The target is glutathione-specific gamma-glutamylcyclotransferase from Trypanosoma.

Target sequence: MRAEKVTVSPAGEGAAPLFVFGYGSILWKQQFEYLRALPCCVHGYKRVFYQGSTDHRGVPARPGRVVTLLTCGDPEAWVGGVAFELPVEEEKREKILAQLDDRESGGYEREEVTLYDIKTHERLHLPPGAVCLCYRATEDNPEYLGEAKDEAIAEQILSCEGLSGPNSEYLFKLAEALRKLESADQHVFAVETAALHIMKAQNVPE

Starting nanobody, numbered sequentially along the chain: EVQLVESGGGVVQPGGSLRLSCVASRIDYKLYMMAWYRQTPGNQRDWLATISRKGKTYYADSVKGRFTVSRDNAKNTVYLQMNSLRPEDTALYYCRDLAQGYWGQGTLVTVSS

All the structures and binding effects described here are computed predictions, and none has been measured.

Problem: The first round pairs L31I in the binder's CDR1 with A99S in CDR3. L31 has no steady contact with the target, while A99 rests against target L145 and hydrogen bonds through its backbone to target R65. What do the two changes do?

Solution: Together they are expected to enhance affinity, and both enter the parent sequence, the best design so far. I31 still has no steady partner. S99 keeps alanine's contacts and adds a hydrogen bond to the backbone of target L145. That bond is a plausible source of the gain, although neither change is tested alone.

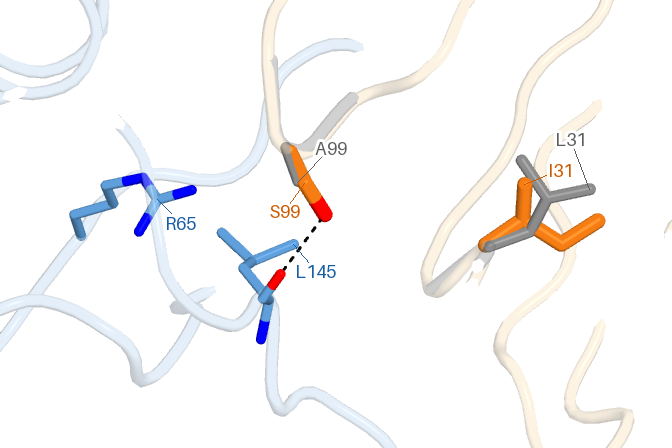
A99S, made together with L31I, is shown by target R65 and L145, with the old side chain in gray, the new one in orange and target residues in blue. These views use one predicted model apiece and draw its polar contacts as dashes; the text follows the consensus of the predictions, so the two can differ.

Problem: Binder T50, in CDR2, hydrogen bonds to the backbone of P60 in a target loop. How does T50Y fare?

Solution: It is expected to reduce affinity sharply, so T50 stays. The variant has no reliable predicted binding mode. Tyrosine also has a hydroxyl, but carries it at the far end of a ring, probably too far out to replace threonine's short bond.

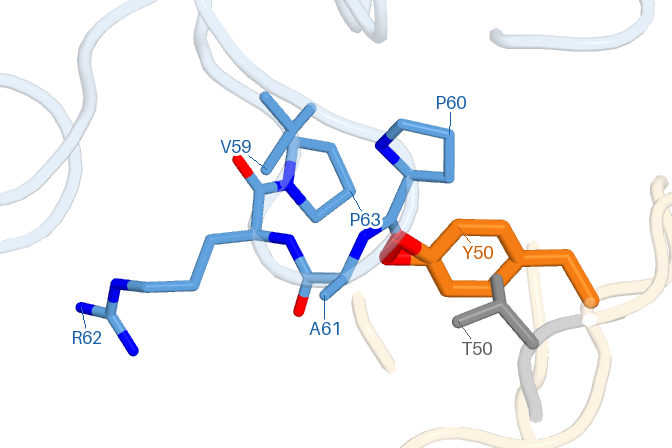
T50Y is shown beside target residues V59 to P63.

Problem: Binder S99 bonds to target R65 and to the backbone of target L145, a residue it also packs against. What happens with S99F?

Solution: A large reduction in affinity is expected, and the parent sequence keeps serine. The complex can no longer be modelled with confidence. Phenylalanine has no hydroxyl, and its ring probably needs more room than this spot offers.

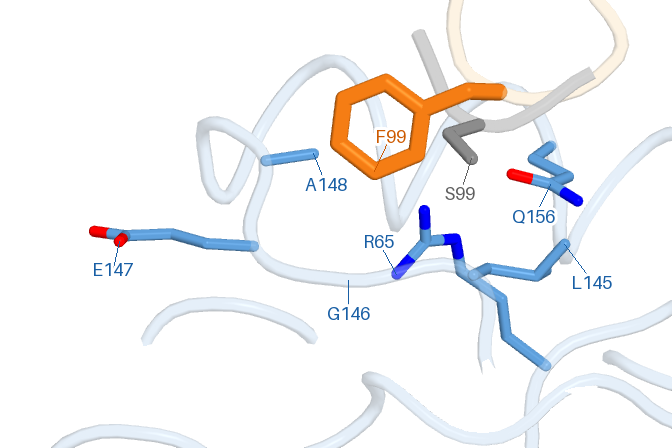
S99F is shown with target R65, L145 to A148 and Q156.

Problem: In the parent sequence, S52 of CDR2 only grazes target P142. What is the effect of S52Y?

Solution: This change is expected to reduce affinity greatly and is dropped. No convincing arrangement of the two proteins emerges. A light contact need not mean there is space to fill, and the ring may crowd the target loop around P142.

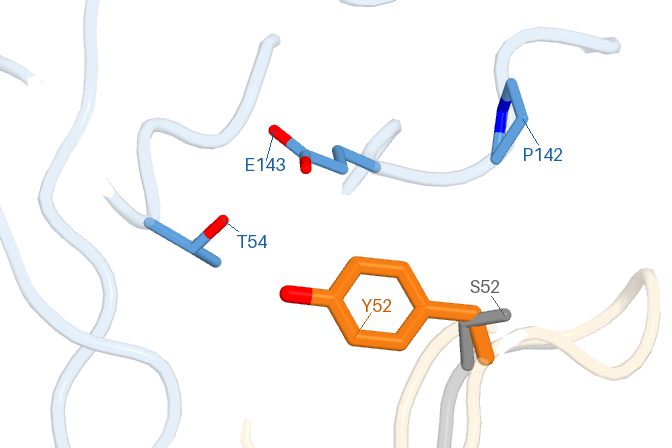
S52Y is shown near target T54, P142 and E143.

Problem: S99N puts an amide in place of the binder serine that bonds to target R65 and L145. How does one polar side chain compare with the other?

Solution: Asparagine is expected to reduce affinity severely, so serine remains. The variant's placement on the target is uncertain. Being polar is evidently not enough, perhaps because the branched amide cannot fit where the small hydroxyl does.

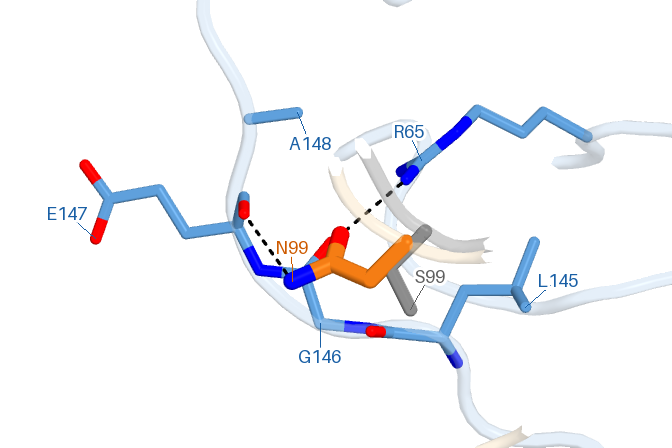
S99N is shown with target R65 and L145 to A148.

Problem: S99Q offers a longer amide at the same CDR3 position, next to target R65 and L145. What does the extra reach do?

Solution: Affinity is expected to fall relative to the parent sequence, though less than with asparagine, and S99 is retained. Q99 keeps the backbone bond to target R65, lies along L145, G146 and E147, and bonds to the backbone of E147 instead of L145. Elsewhere, binder K54 gains a salt bridge to target D140, while binder M33 loses touch with target T54. Glutamine may be flexible enough to lead its amide out of a tight spot, but the extra contacts apparently do not make up for serine's fit.

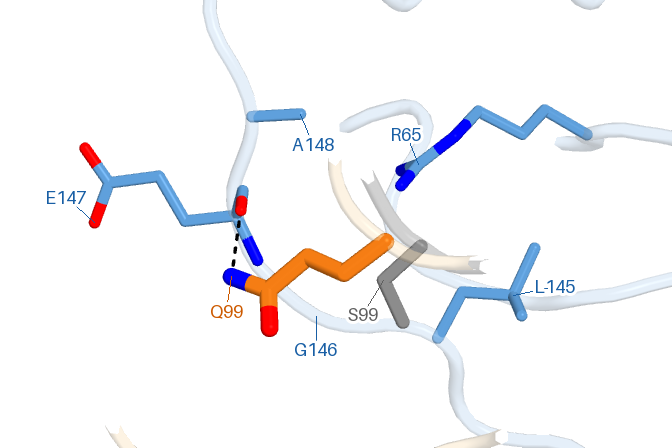
S99Q is shown alongside target R65 and L145 to A148.

Problem: Binder Y58, in CDR2, packs against target P60 and hydrogen bonds to target E143. What comes of Y58K?

Solution: Affinity is expected to stay about the same, and the parent sequence keeps Y58. Lysine still leans on P60, but the bond to E143 disappears and no salt bridge replaces it. This suggests that the bond is dispensable and that lysine's carbon chain can stand in for the ring against the proline.

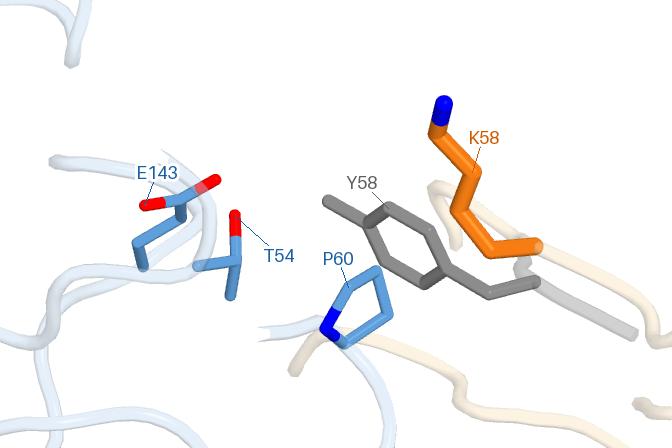
Y58K is shown with target T54, P60 and E143.

Problem: Y32, in the binder's CDR1, lies against target Y144 and L145. How does Y32K turn out?

Solution: It is expected to reduce affinity substantially and is not kept. The modelling finds no dependable bound position. These aromatic and aliphatic neighbors probably need tyrosine's broad face, which a thin, charged side chain cannot supply.

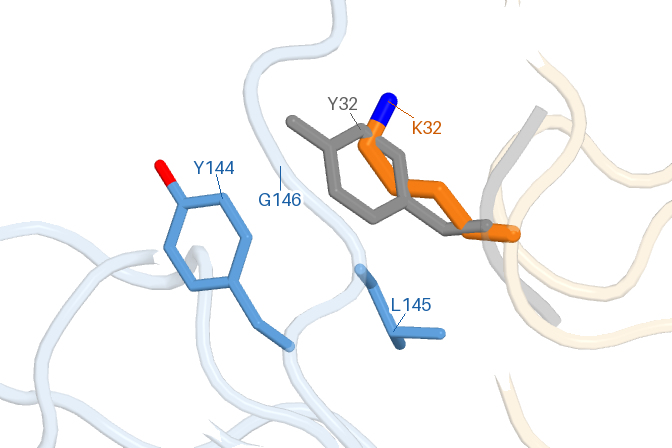
Y32K is shown next to target Y144, L145 and G146.

Problem: Binder Q100, in CDR3, hydrogen bonds to the backbone of target E147 and packs against target A148. What does Q100R do beside this glutamate?

Solution: The change is expected to reduce affinity, so Q100 stays. Arginine merely brushes E147, forms no salt bridge and gives up both the bond and the packing. The useful partner here seems to be the glutamate's backbone, which an opposite charge does not help to reach.

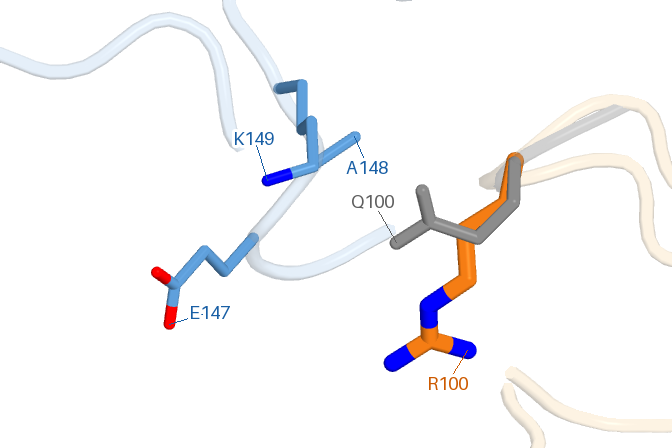
Q100R is shown near target E147, A148 and K149.

Problem: This round returns to binder T50 and its bond to the backbone of target P60. What follows from T50K?

Solution: A steep drop in affinity is expected, and threonine is kept. As with tyrosine, there is no trustworthy model of the complex. The two replacements differ in chemistry but both extend well beyond threonine, which points to a need for a short hydrogen bonding group.

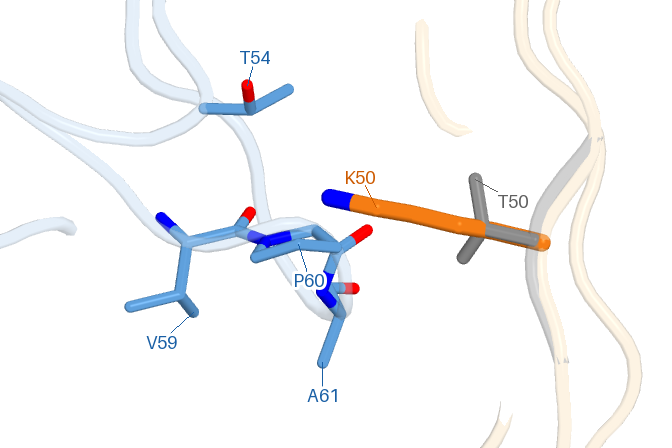
T50K is shown with target T54, V59, P60 and A61, with the variant laid onto the earlier design's pose.

Problem: K56D in CDR2 is combined with S99L in CDR3. Binder K56 makes only slight contact with target E143, while S99 holds its bonds to target R65 and L145. How does the pair perform?

Solution: The combination is expected to reduce affinity heavily, and neither change is adopted. The binder cannot be placed with any certainty. Aspartate could repel E143, and leucine both removes the hydroxyl and adds bulk at position 99. Either or both could be responsible.

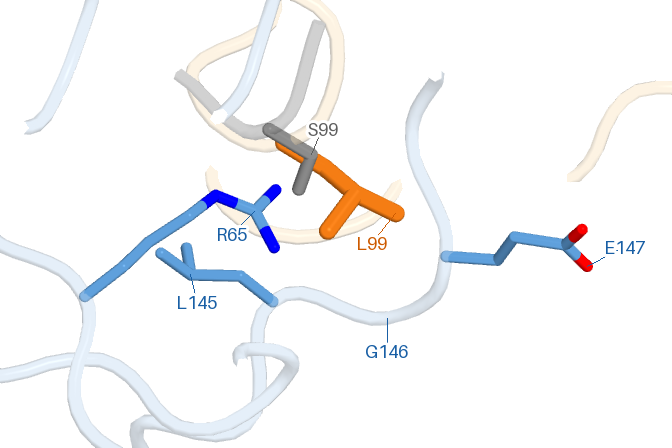
S99L is shown with target R65, L145, G146 and E147, with the variant laid onto the earlier design's pose.

Problem: S99K swaps the binder serine beside target R65 and L145 for a long, positively charged side chain. What is the result?

Solution: Here the change is expected to reduce affinity by a wide margin, leaving S99 in place. No well-defined complex is predicted. Lysine probably runs into the same shortage of space as the other large residues, and its charge may sit badly near R65.

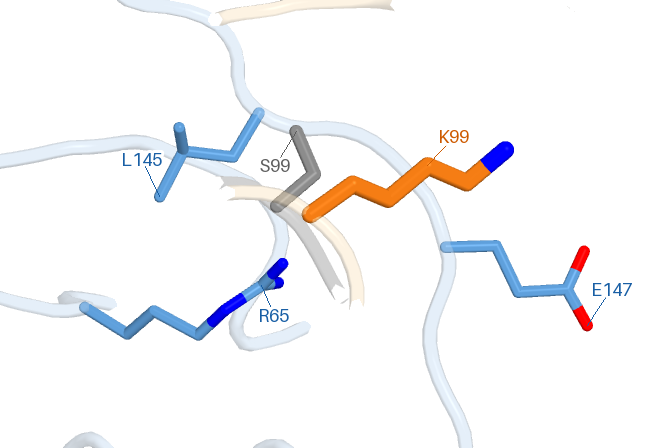
S99K is shown with target R65, L145 and E147.

Problem: Binder L98, in CDR3, packs against target P63, and its backbone bonds to Q156 in a target helix. What does L98F bring?

Solution: Affinity is expected to be essentially unchanged, so the parent sequence retains leucine. F98 still meets P63 but lacks the bond to Q156. Binder K54 gains a salt bridge to target D140, and binder S99 stops packing against target L145. The ring seems to fit, with gains and losses roughly cancelling.

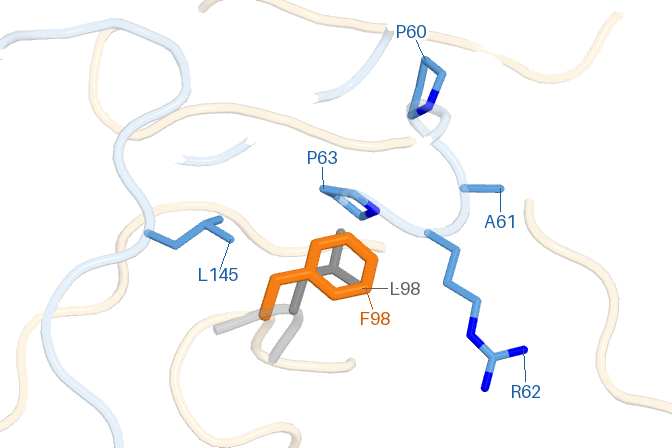
L98F is shown with target P60 to P63 and L145.

Problem: L98Q makes the same binder position polar, replacing the leucine that touches target P63 and Q156. How does glutamine do?

Solution: It is expected to enhance affinity, and Q98 joins the parent sequence. It preserves the packing on P63 and the backbone bond to Q156, and adds hydrogen bonds to the backbone of target P60 and A61. The likely advantage is that an amide can satisfy main-chain groups that neither leucine's nor phenylalanine's side chain can bond to.

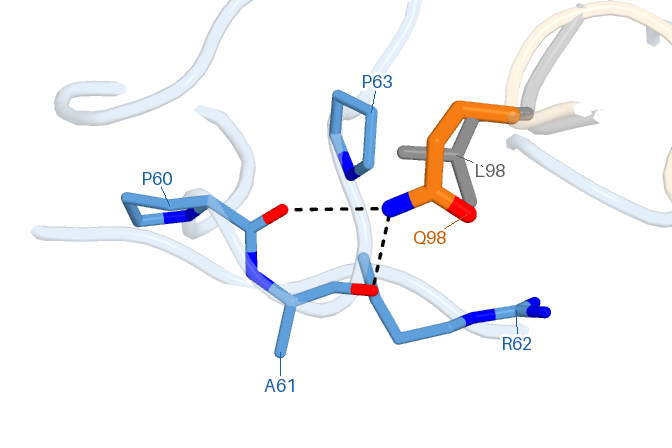
L98Q is shown beside target P60, A61, R62 and P63.

Problem: In the updated parent sequence, Q100 still bonds to the backbone of target E147 and rests on target A148. What happens with Q100D?

Solution: The expected reduction in affinity is large, and glutamine stays. D100 only skims target E147, A148 and A152, and binder Q98 loses its bond to the backbone of target P60. Aspartate is shorter, cannot donate a side-chain hydrogen bond and may be repelled by E147. Since both charges fare worse here, glutamine's neutral amide and reach probably matter.

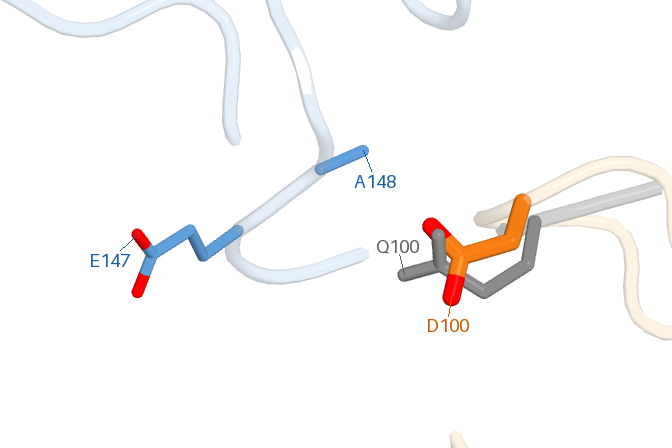
Q100D is shown next to target E147 and A148.

Problem: In the current parent sequence, binder S52 packs against target P142 and hydrogen bonds to its backbone. What does removing the side chain with S52G do?

Solution: The change is expected to enhance affinity and is carried forward. G52 itself hardly touches P142, but its neighbors engage. Binder K54 forms a salt bridge with target D140, and binder K56 packs on P142 and forms a salt bridge with target E143. Binder M33 loses its contact with target T54. Glycine may let CDR2 settle more comfortably against this acidic loop, which also fits the poor result with tyrosine.

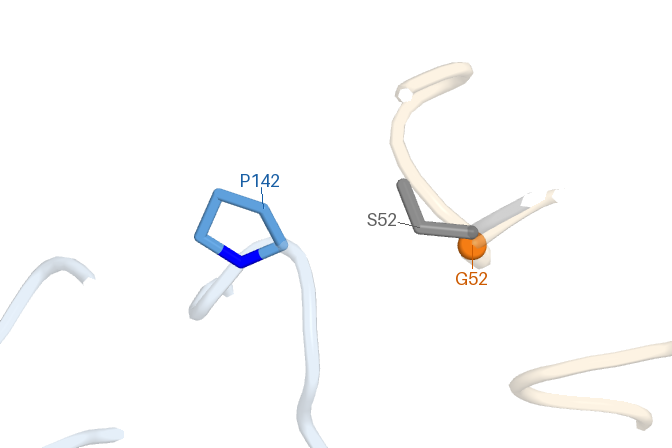
S52G is shown beside target P142.

Problem: This round combines G52N with S99Y. Binder G52 lightly touches target P142, and binder S99 bonds to target R65 and L145. How does this variant compare with the parent sequence?

Solution: It is expected to reduce affinity drastically, and both changes are discarded. No credible bound structure is found. Tyrosine at 99 resembles the poorly tolerated phenylalanine, and asparagine refills the space opened at 52, but their effects cannot be separated.

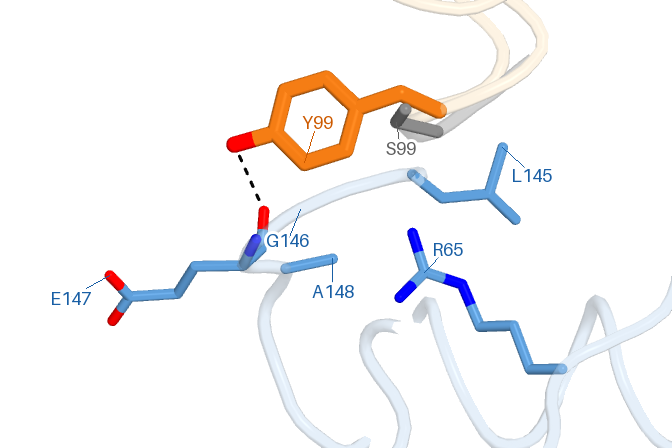
S99Y is shown with target R65 and L145 to A148.

The best design overall carries L31I, S52G, L98Q and A99S. Its interface is modelled with confidence, and it is expected to enhance affinity greatly over the starting nanobody.

Final sequence: EVQLVESGGGVVQPGGSLRLSCVASRIDYKIYMMAWYRQTPGNQRDWLATIGRKGKTYYADSVKGRFTVSRDNAKNTVYLQMNSLRPEDTALYYCRDQSQGYWGQGTLVTVSS

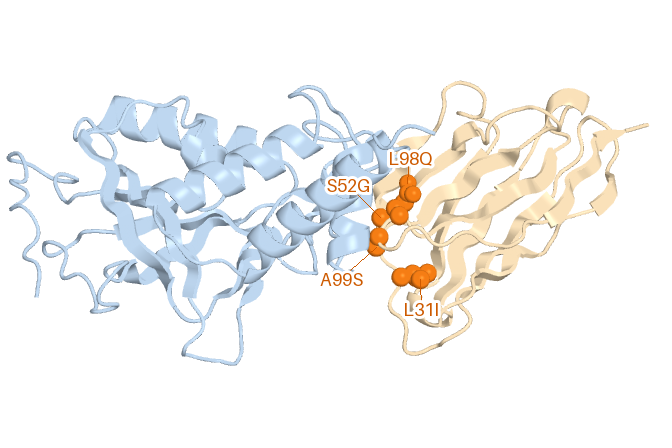
The whole final complex is shown with the target in pale blue, the binder in pale orange and the side chains that differ from the start as orange spheres.

The predictions favor a binder that bonds to the exposed backbone of the target's loops, from P60 to P63 and from D140 to A148. Short or neutral polar side chains do this well: threonine at binder position 50 for target P60, glutamine at 98 for P60 and A61, serine at 99 for L145, and glutamine at 100 for E147. The binder's own backbone at 98 and 99 adds bonds to target Q156 and R65.

Around those bonds, the models favor an aromatic ring at binder position 32 against target Y144 and L145, and glycine at 52, with the binder's K54 and K56 pairing with target D140 and E143. Position 58 accepts tyrosine or lysine against target P60. Binder M33, Y37 and W47 also contact these loops, but their importance is untested.

The predictions argue against long or bulky side chains at binder positions 50 and 52, anything larger than serine at 99, lysine at 32, and either charge at 100. On this surface, a close fit to the target's backbone appears to count for more than added bulk.